The target is the FAD assembly factor SdhE from a Rhodobiaceae bacterium.

Target sequence: MNKILIRKLIYRSWHRGTKELDMILGNFAESNLHNLNETELNEYLVILDEEDPDLYQWLVNNQNPNKNIDMNIINKIRNFINDNKISYD

Starting binder sequence: MSEEILKKIKEKGEKLYREVREEYPGFTKEDAEILLFFGVADGKIDDEFIKSALRHHPKYKEYSEEEKKKKLKKAKEILEKILEEVLQ

In silico complex, binder last:
């Protein structure tokens, strides 16, 4: 387990361009990254490299990526959002 | 990472914070320390962490894209210089 990689991913998860994505990704990272294997952590890193508008469409509006993105991580984040049922008014 | 290096990161993070706080309002002492920590771990500064820190500052949204690039470049140069001081 690469603890430094997890710290980097948590930092980036909390530091997006919108408060809504901060709350989604930051909370997901705090709750879940320690349970991911190294392959899954690298997949999450690839997701974090994407732009905020795309992430919002994929995670909040449930639009499927039109590029080669690993849906395993996307589905984990979507499930996290649903399980916590957080309102973003 | 050794206790001595961690102490240097804390000391140089304070220096970094003091050098940048007027130009980069909202950049915190904790940002400075953690970005240096990542720099030591990697042996280099990754632009994505600087971008992440800068994106959170209230005034950052008011800058043009050209100004954002200029501020990113300047922040990276300062952080790289201080990273060298930690690694000496």
């Amino acid at each position: 387990m690469n603890k430094i990689l997890i710290r980097k991913l948590i930092y980036r998860s909390w530091h997006r361009g919108t408060k809504e994505l901060d709350m989604i990704l930051g909370n997901f990272a705090e709750s879940n990254l320690h349970n991911l294997n190294e392959t899954e952590l690298n997949e999450y890193l690839v997701i974090l490299d994407e732009e905020d508008p795309d992430l919002y469409q994929w995670l909040v509006n449930n639009q499927n990526p039109n590029k080669n993105i690993d849906m395993n991580i996307i589905n984990k984040i979507r499930n996290f959002i649903n399980d916590n049922k957080i309102s973003y008014d | 990472m050794s206790e001595e290096i961690l102490k240097k990161i804390k000391e140089k993070g304070e220096k970094l914070y003091r050098e940048v706080r007027e130009e980069y309002p909202g950049f915190t002492k904790e940002d400075a320390e953690i970005l240096l920590f990542f720099g030591v771990a990697d042996g280099k500064i990754d632009d994505e962490f600087i971008k992440s820190a800068l994106r959170h500052h209230p005034k950052y949204k008011e800058y043009s894209e050209e100004e954002k690039k200029k501020k990113l470049k300047k922040a990276k140069e300062i952080l790289e210089k201080i990273l060298e001081e930690v690694l000496q």

Every structure and binding outcome here comes from a computed prediction, and none has been measured.

What happens when the binder changes from F to E at position 38? This phenylalanine, in the binder's second helix, rests against the target's R7, K8 and Y11. Predicted binding is reduced, and the starting design remains the parent sequence. The candidate has no reliable pose to inspect, but a charge complementary to R7 and K8 apparently cannot replace the ring's packing.

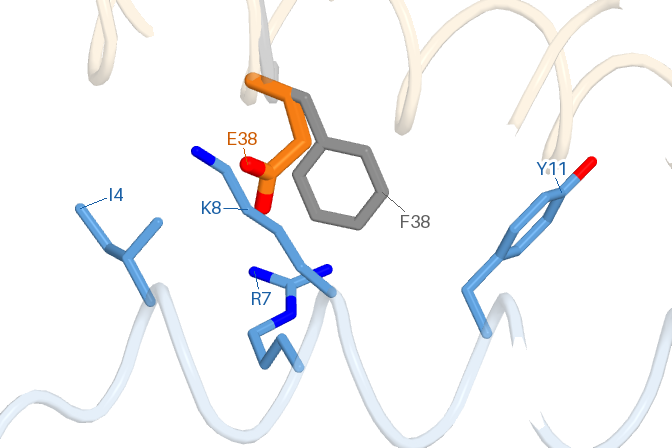
F to E at position 38, overlaid on the parent's pose near target I4, R7, K8 and Y11, with the old side chain gray, the new one orange and target residues blue. In every panel, a dashed line is a polar contact in that particular model; the discussion ignores those that don't recur across predictions.

How does the binder fare with S to A at position 52? The serine sits in its third helix, against the target's Y11 and H15. The calculation favors this substitution, and the candidate becomes the parent sequence. Alanine keeps both contacts, while the binder's R55 gains a hydrogen bond to the backbone of target H15. A small nonpolar side chain probably suits these rings better than a hydroxyl does, and alanine also tends to stabilize helices.

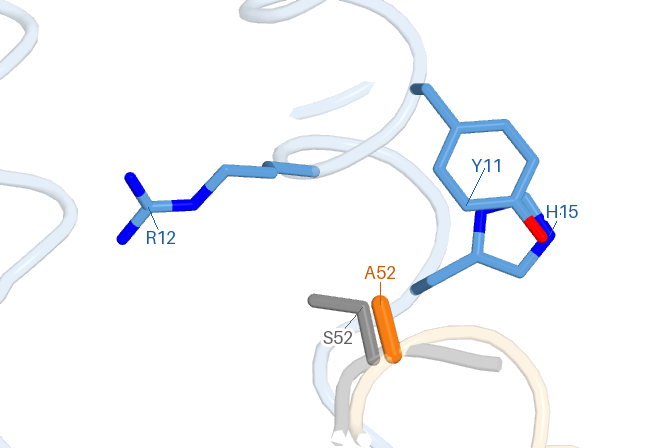
S to A at position 52, with target Y11, R12 and H15.

What about F to Y at position 38, which adds a hydroxyl to the ring lying against target R7, K8 and Y11? This is predicted to be severely damaging, so the parent sequence stands. No trustworthy pose emerges. The site may have neither room nor a hydrogen-bonding partner for the extra oxygen.

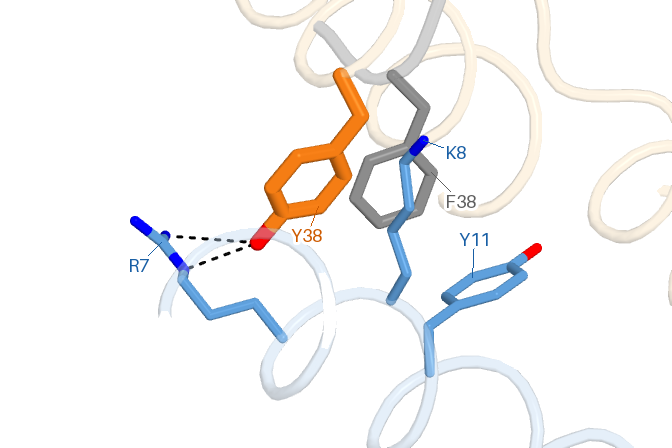
F to Y at position 38, with target R7, K8 and Y11.

What follows from A to F at position 53? In the binder's third helix, this alanine only grazes the target's Y11 and H15. The modelled interface deteriorates sharply, and the substitution is dropped. The complex is too uncertain to show why, though a large ring could crowd either the target or the binder's own helices.

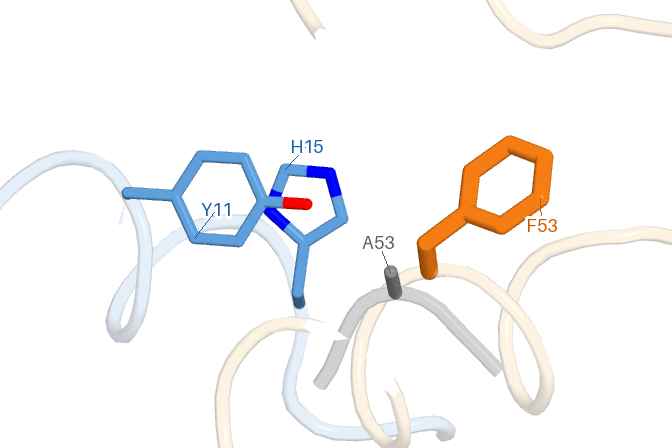
A to F at position 53, with target Y11 and H15.

Suppose F to L at position 38 comes together with A to I at position 41: what then? Both lie in the binder's second helix, F38 against target R7, K8 and Y11, and A41 against target I4. The pair is strongly disfavored by the calculation and is discarded. With no dependable pose and two simultaneous changes, this candidate alone cannot say which is responsible.

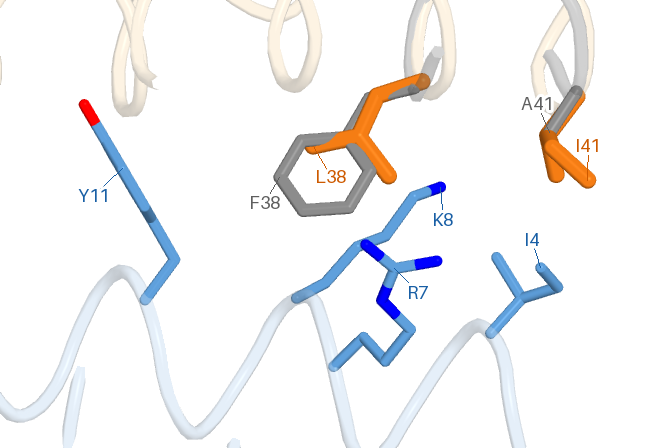
F to L at position 38 and A to I at position 41, overlaid on the parent's pose near target I4, R7, K8 and Y11.

And F to L at position 38 by itself, replacing the same ring against target R7, K8 and Y11? It is expected to hurt badly, and the parent sequence keeps phenylalanine. Again the binder finds no convincing placement. Leucine is therefore enough to account for the previous loss, leaving the effect of isoleucine at 41 unknown. Taken with glutamate and tyrosine, this suggests a site that needs the particular shape of a flat, nonpolar ring.

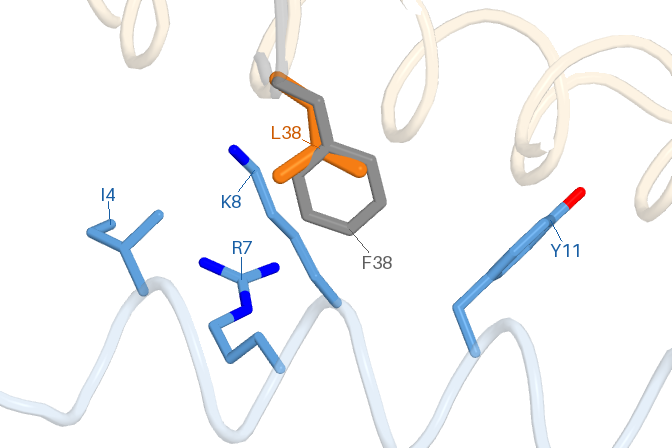
F to L at position 38, overlaid on the parent's pose near target I4, R7, K8 and Y11.

What does L to I at position 35 do? This leucine in the binder's second helix leans on the target's Y11. Predicted binding is essentially unchanged, and the parent sequence stays. Isoleucine only brushes Y11, the binder's F37 loses contact with target R7, and its R55 comes near the like-charged target R16. Close packing from position 35 seems to be dispensable.

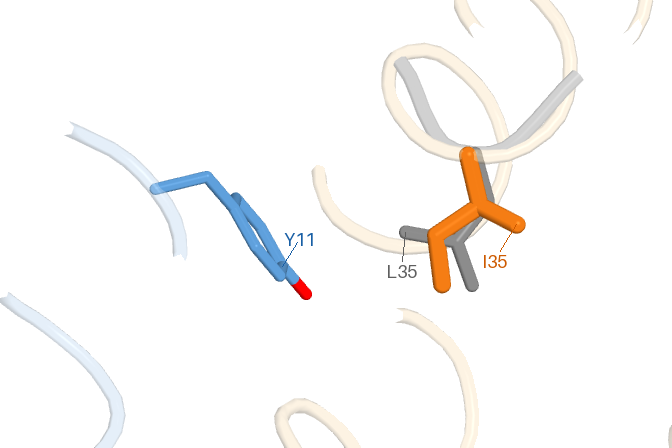
L to I at position 35, with target Y11.

How about L to Y at position 35, where the leucine touches target Y11? The calculation disfavors it heavily, so leucine remains. There is no credible pose to examine. Since isoleucine is tolerated, the likely trouble is tyrosine's bulk or polar tip in a space that suits a medium-sized aliphatic group.

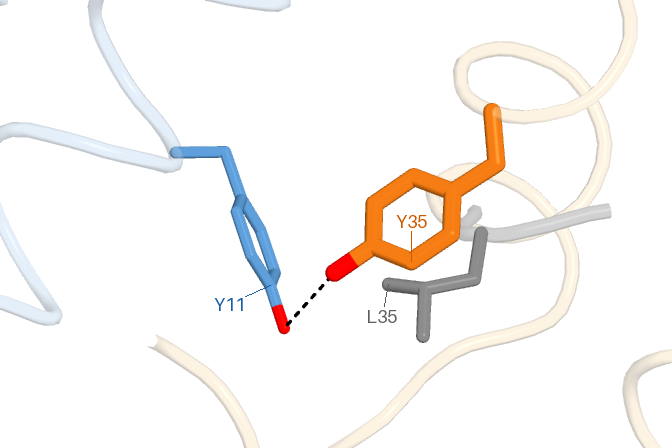
L to Y at position 35, with target Y11.

What comes of F to D at position 49? This phenylalanine in the binder's third helix lies against the target's K8 and R12. The substitution is predicted to be advantageous and enters the parent sequence. Aspartate still touches K8 and now forms salt bridges with both residues. The binder's D42 packs against K8, its D46 gains a salt bridge to K8, and its F38 reaches target I4. Meanwhile, binder L35 leaves target Y11, and binder H56 loses a hydrogen bond to the backbone of target W14. Pairing with two positive charges probably outweighs those losses and the missing ring.

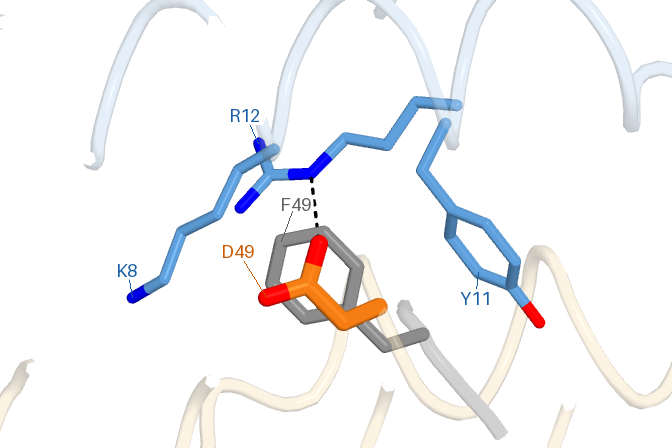
F to D at position 49, with target K8, Y11 and R12.

What is the effect of D to W at position 31? From the binder's second helix, the aspartate makes a hydrogen bond to target Y11. The modelled interface deteriorates, and the candidate is set aside. Tryptophan lies against target K8, Y11 and R12, but in a shifted pose. The backbone of binder G26 now hydrogen-bonds to Y11, and binder E30 forms a salt bridge with target R7. However, binder I34 loses Y11, and binder F38 loses both R7 and Y11. The new contacts seem a poor exchange for that central packing.

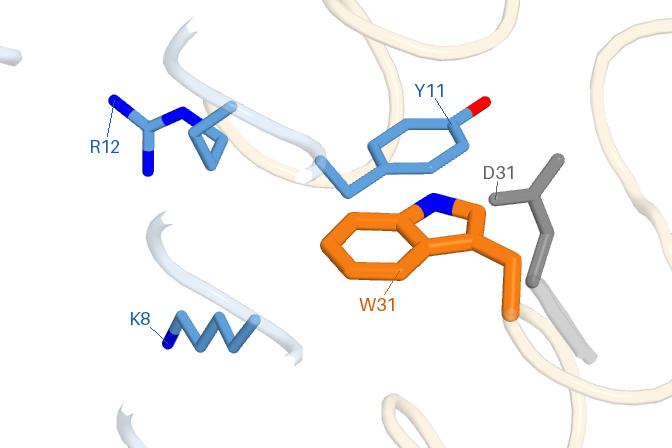
D to W at position 31, with the previous binder overlaid on the new pose near target K8, Y11 and R12.

What if a charge is reversed, with E to K at position 48? The glutamate, in the binder's third helix, touches target R12 and lies near the like-charged target D49. The substitution is predicted to be tolerated, with no clear gain, so it is not carried forward. Lysine forms a salt bridge with target D49 but brings its positive charge next to R12. Binder K51 also pairs with target E51, while the packing of binder F38 on target I4 and of binder D42 on target K8 is lost. The gains and costs may simply cancel.

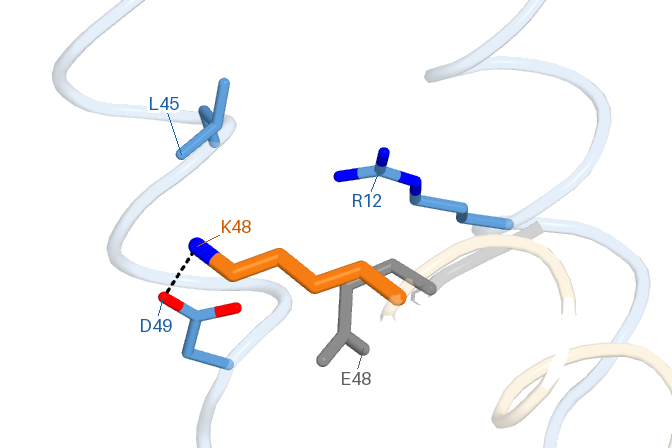
E to K at position 48, with target R12, L45 and D49.

Where does F to Y at position 37 lead? This ring in the binder's second helix covers the target's I4 and R7. Predicted binding stays about level, and the parent sequence is retained. Tyrosine preserves both contacts and adds a hydrogen bond to R7. That bond may be worth little because water can satisfy the same groups.

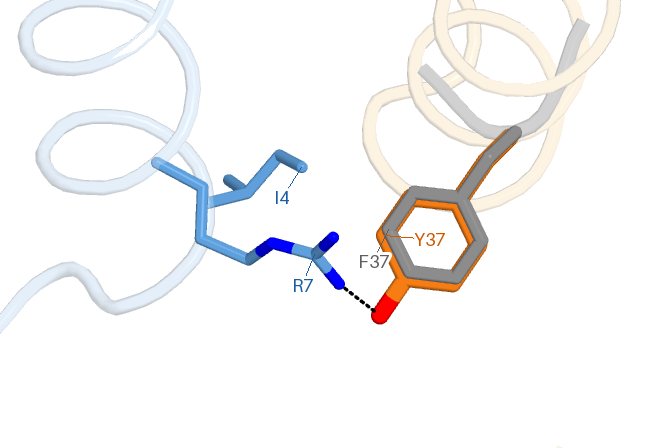
F to Y at position 37, with target I4 and R7.

How does I to T at position 34 turn out? The isoleucine, also in the binder's second helix, sits against target Y11. The calculation has no real preference, so isoleucine stays. Threonine still touches Y11, suggesting that a smaller branched side chain can supply the needed contact even with a polar group.

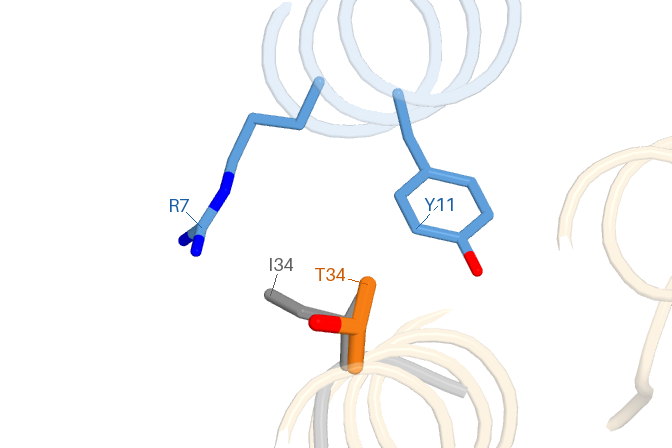
I to T at position 34, with target R7 and Y11.

What happens with F to Q at position 37, which removes the ring beside target I4 and R7? This is expected neither to help nor to hurt appreciably, and the parent sequence holds. Glutamine gives up the packing and hydrogen-bonds to R7, while binder D42 stops packing against target K8. Unlike its neighbor at 38, position 37 appears able to trade an aromatic contact for a polar one.

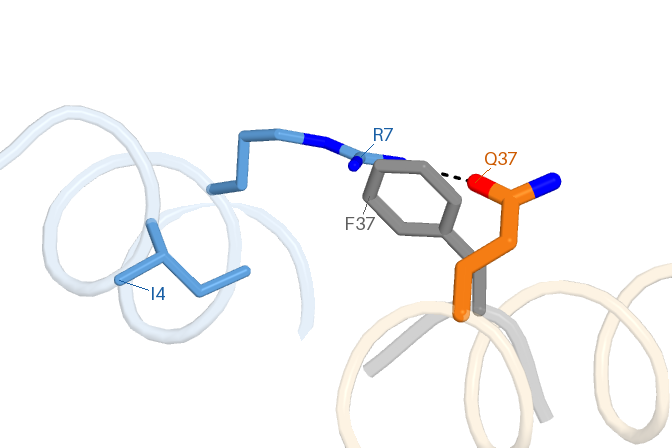
F to Q at position 37, with target I4 and R7.

What about A to I at position 52? In the current parent sequence, the alanine nestles against target Y11 and R12. Predicted binding is greatly reduced, and alanine is kept. Isoleucine touches both residues and target H15 too, but binder F38 loses target I4 and binder D42 no longer packs against target K8. The larger side chain may wedge the surfaces apart, so that an added local contact costs fit elsewhere.

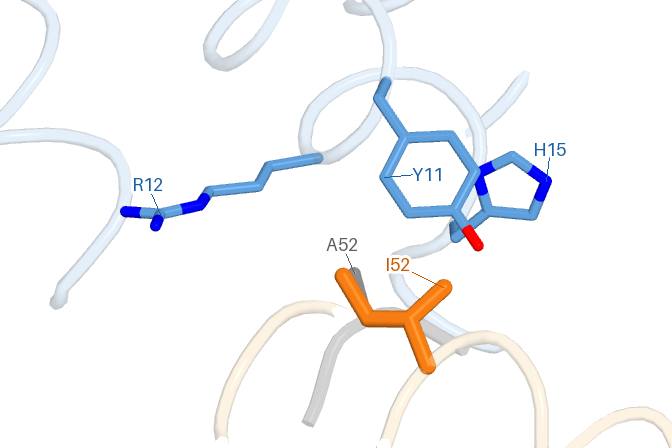
A to I at position 52, with target Y11, R12 and H15.

How does the binder respond to D to Q at position 42? This aspartate in its second helix packs against target K8 and forms a salt bridge with it. The calculation disfavors the substitution, which is left behind. Glutamine touches target I4 and K8 and hydrogen-bonds to K8, while binder F38 loses I4 and binder D49 loses its packing against K8. A neutral hydrogen bond is probably an inadequate replacement for the charge pair.

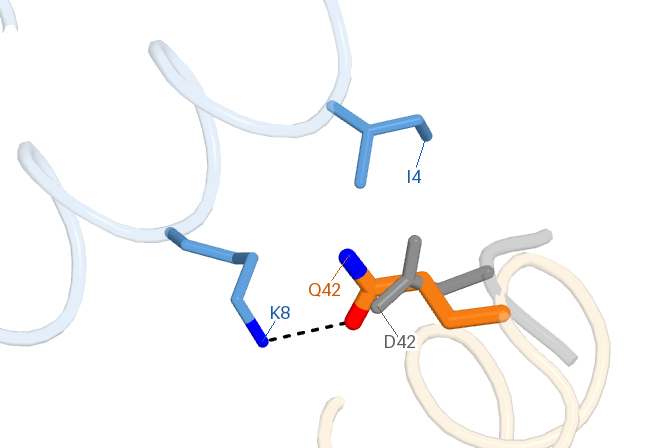
D to Q at position 42, with target I4 and K8.

What results from F to I at position 37 together with A to M at position 52? The phenylalanine contacts target I4 and R7, and the alanine contacts target Y11 and R12. The combination is predicted to be highly damaging, leaving the parent sequence in place. Its pose is unreliable. Crowding at 52 would fit the earlier isoleucine result there, but neither substitution is tested alone.

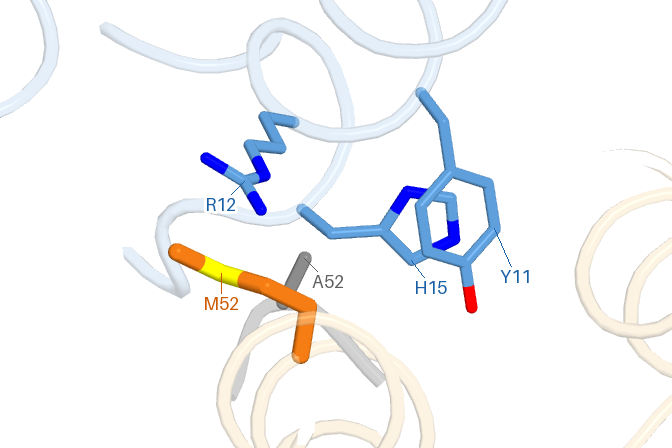
A to M at position 52, one of the two substitutions, with target Y11, R12 and H15.

And D to E at position 49 together with A to V at position 52? The binder's aspartate pairs with target K8 and R12, while its alanine meets target Y11 and R12. The modelled interface deteriorates severely, and neither change is kept. No well-defined pose is found. Valine may be too bulky, or the longer glutamate may misplace its charge, and this candidate cannot separate the two possibilities.

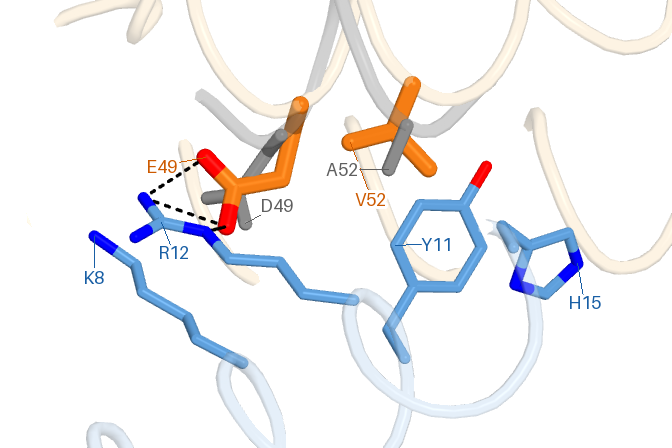
D to E at position 49 and A to V at position 52, with target K8, Y11, R12 and H15.

What happens when F to E at position 37 accompanies E to K at position 48? The phenylalanine rests on target I4 and R7, and the glutamate touches target R12 near target D49. Predicted binding is improved, and both substitutions join the parent sequence. Binder E37 forms a salt bridge with R7, and binder K48 forms one with target D49, although it remains close to the positive R12. Binder K51 pairs with target E51, binder R55 gains a hydrogen bond to the R12 backbone, and binder D42 loses its packing against target K8. Better charge matching is a plausible explanation. Lysine at 48 is neutral alone and glutamate at 37 is never tested alone, so the gain could come from the glutamate or require both.

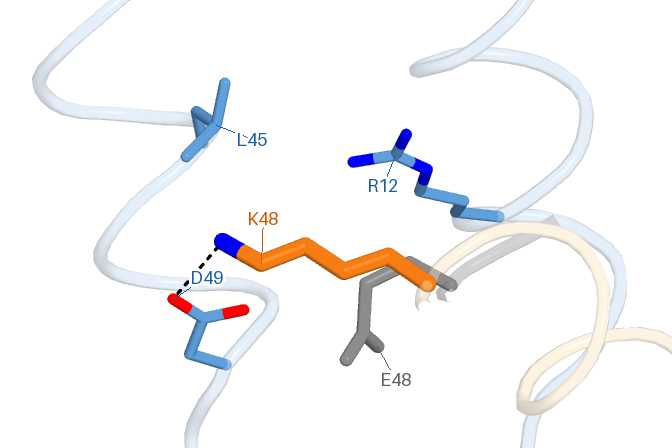
E to K at position 48, one of the two substitutions, with target R12, L45 and D49.

This candidate is the best overall, carrying E37, K48, D49 and A52. Its modelled interface is confidently placed, and its predicted binding is greatly improved over the starting design.

Final binder sequence: MSEEILKKIKEKGEKLYREVREEYPGFTKEDAEILLEFGVADGKIDDKDIKAALRHHPKYKEYSEEEKKKKLKKAKEILEKILEEVLQ

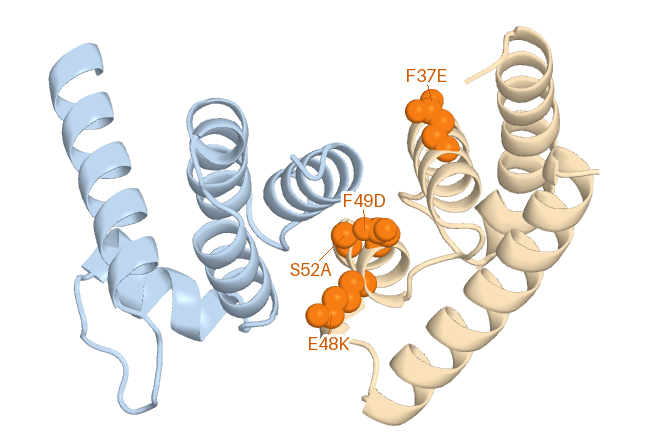
The whole final complex, with the target pale blue, the binder pale orange and side chains that differ from the start shown as orange spheres.

For this target, the predictions favor a closely fitted nonpolar center bordered by matching charges. The binder's F38 lies across target I4, R7, K8 and Y11, and glutamate, tyrosine and leucine all fall short there. Against target Y11 and R12, position 52 does best with alanine. Position 34 accepts isoleucine or threonine, and position 35 leucine or isoleucine.

Around that center, the predictions favor acidic side chains facing the target's positive residues: binder D42 at K8, and binder D49 at K8 and R12, supported by D46 in the adjoining loop. Position 37 is more permissive, and its glutamate facing target R7 is favored in combination with binder K48 facing target D49. The final model also has binder D31 hydrogen-bonded to target Y11, binder K51 paired with target E51, and binder R55 and H56 hydrogen-bonded to the target backbone, with H56 also reaching target D22. Of these four, only D31 is varied.

The predictions argue against replacing F38, neutralizing D42, or adding bulk at binder positions 31, 35, 52 and 53, where a larger side chain risks disturbing the fit of the whole interface.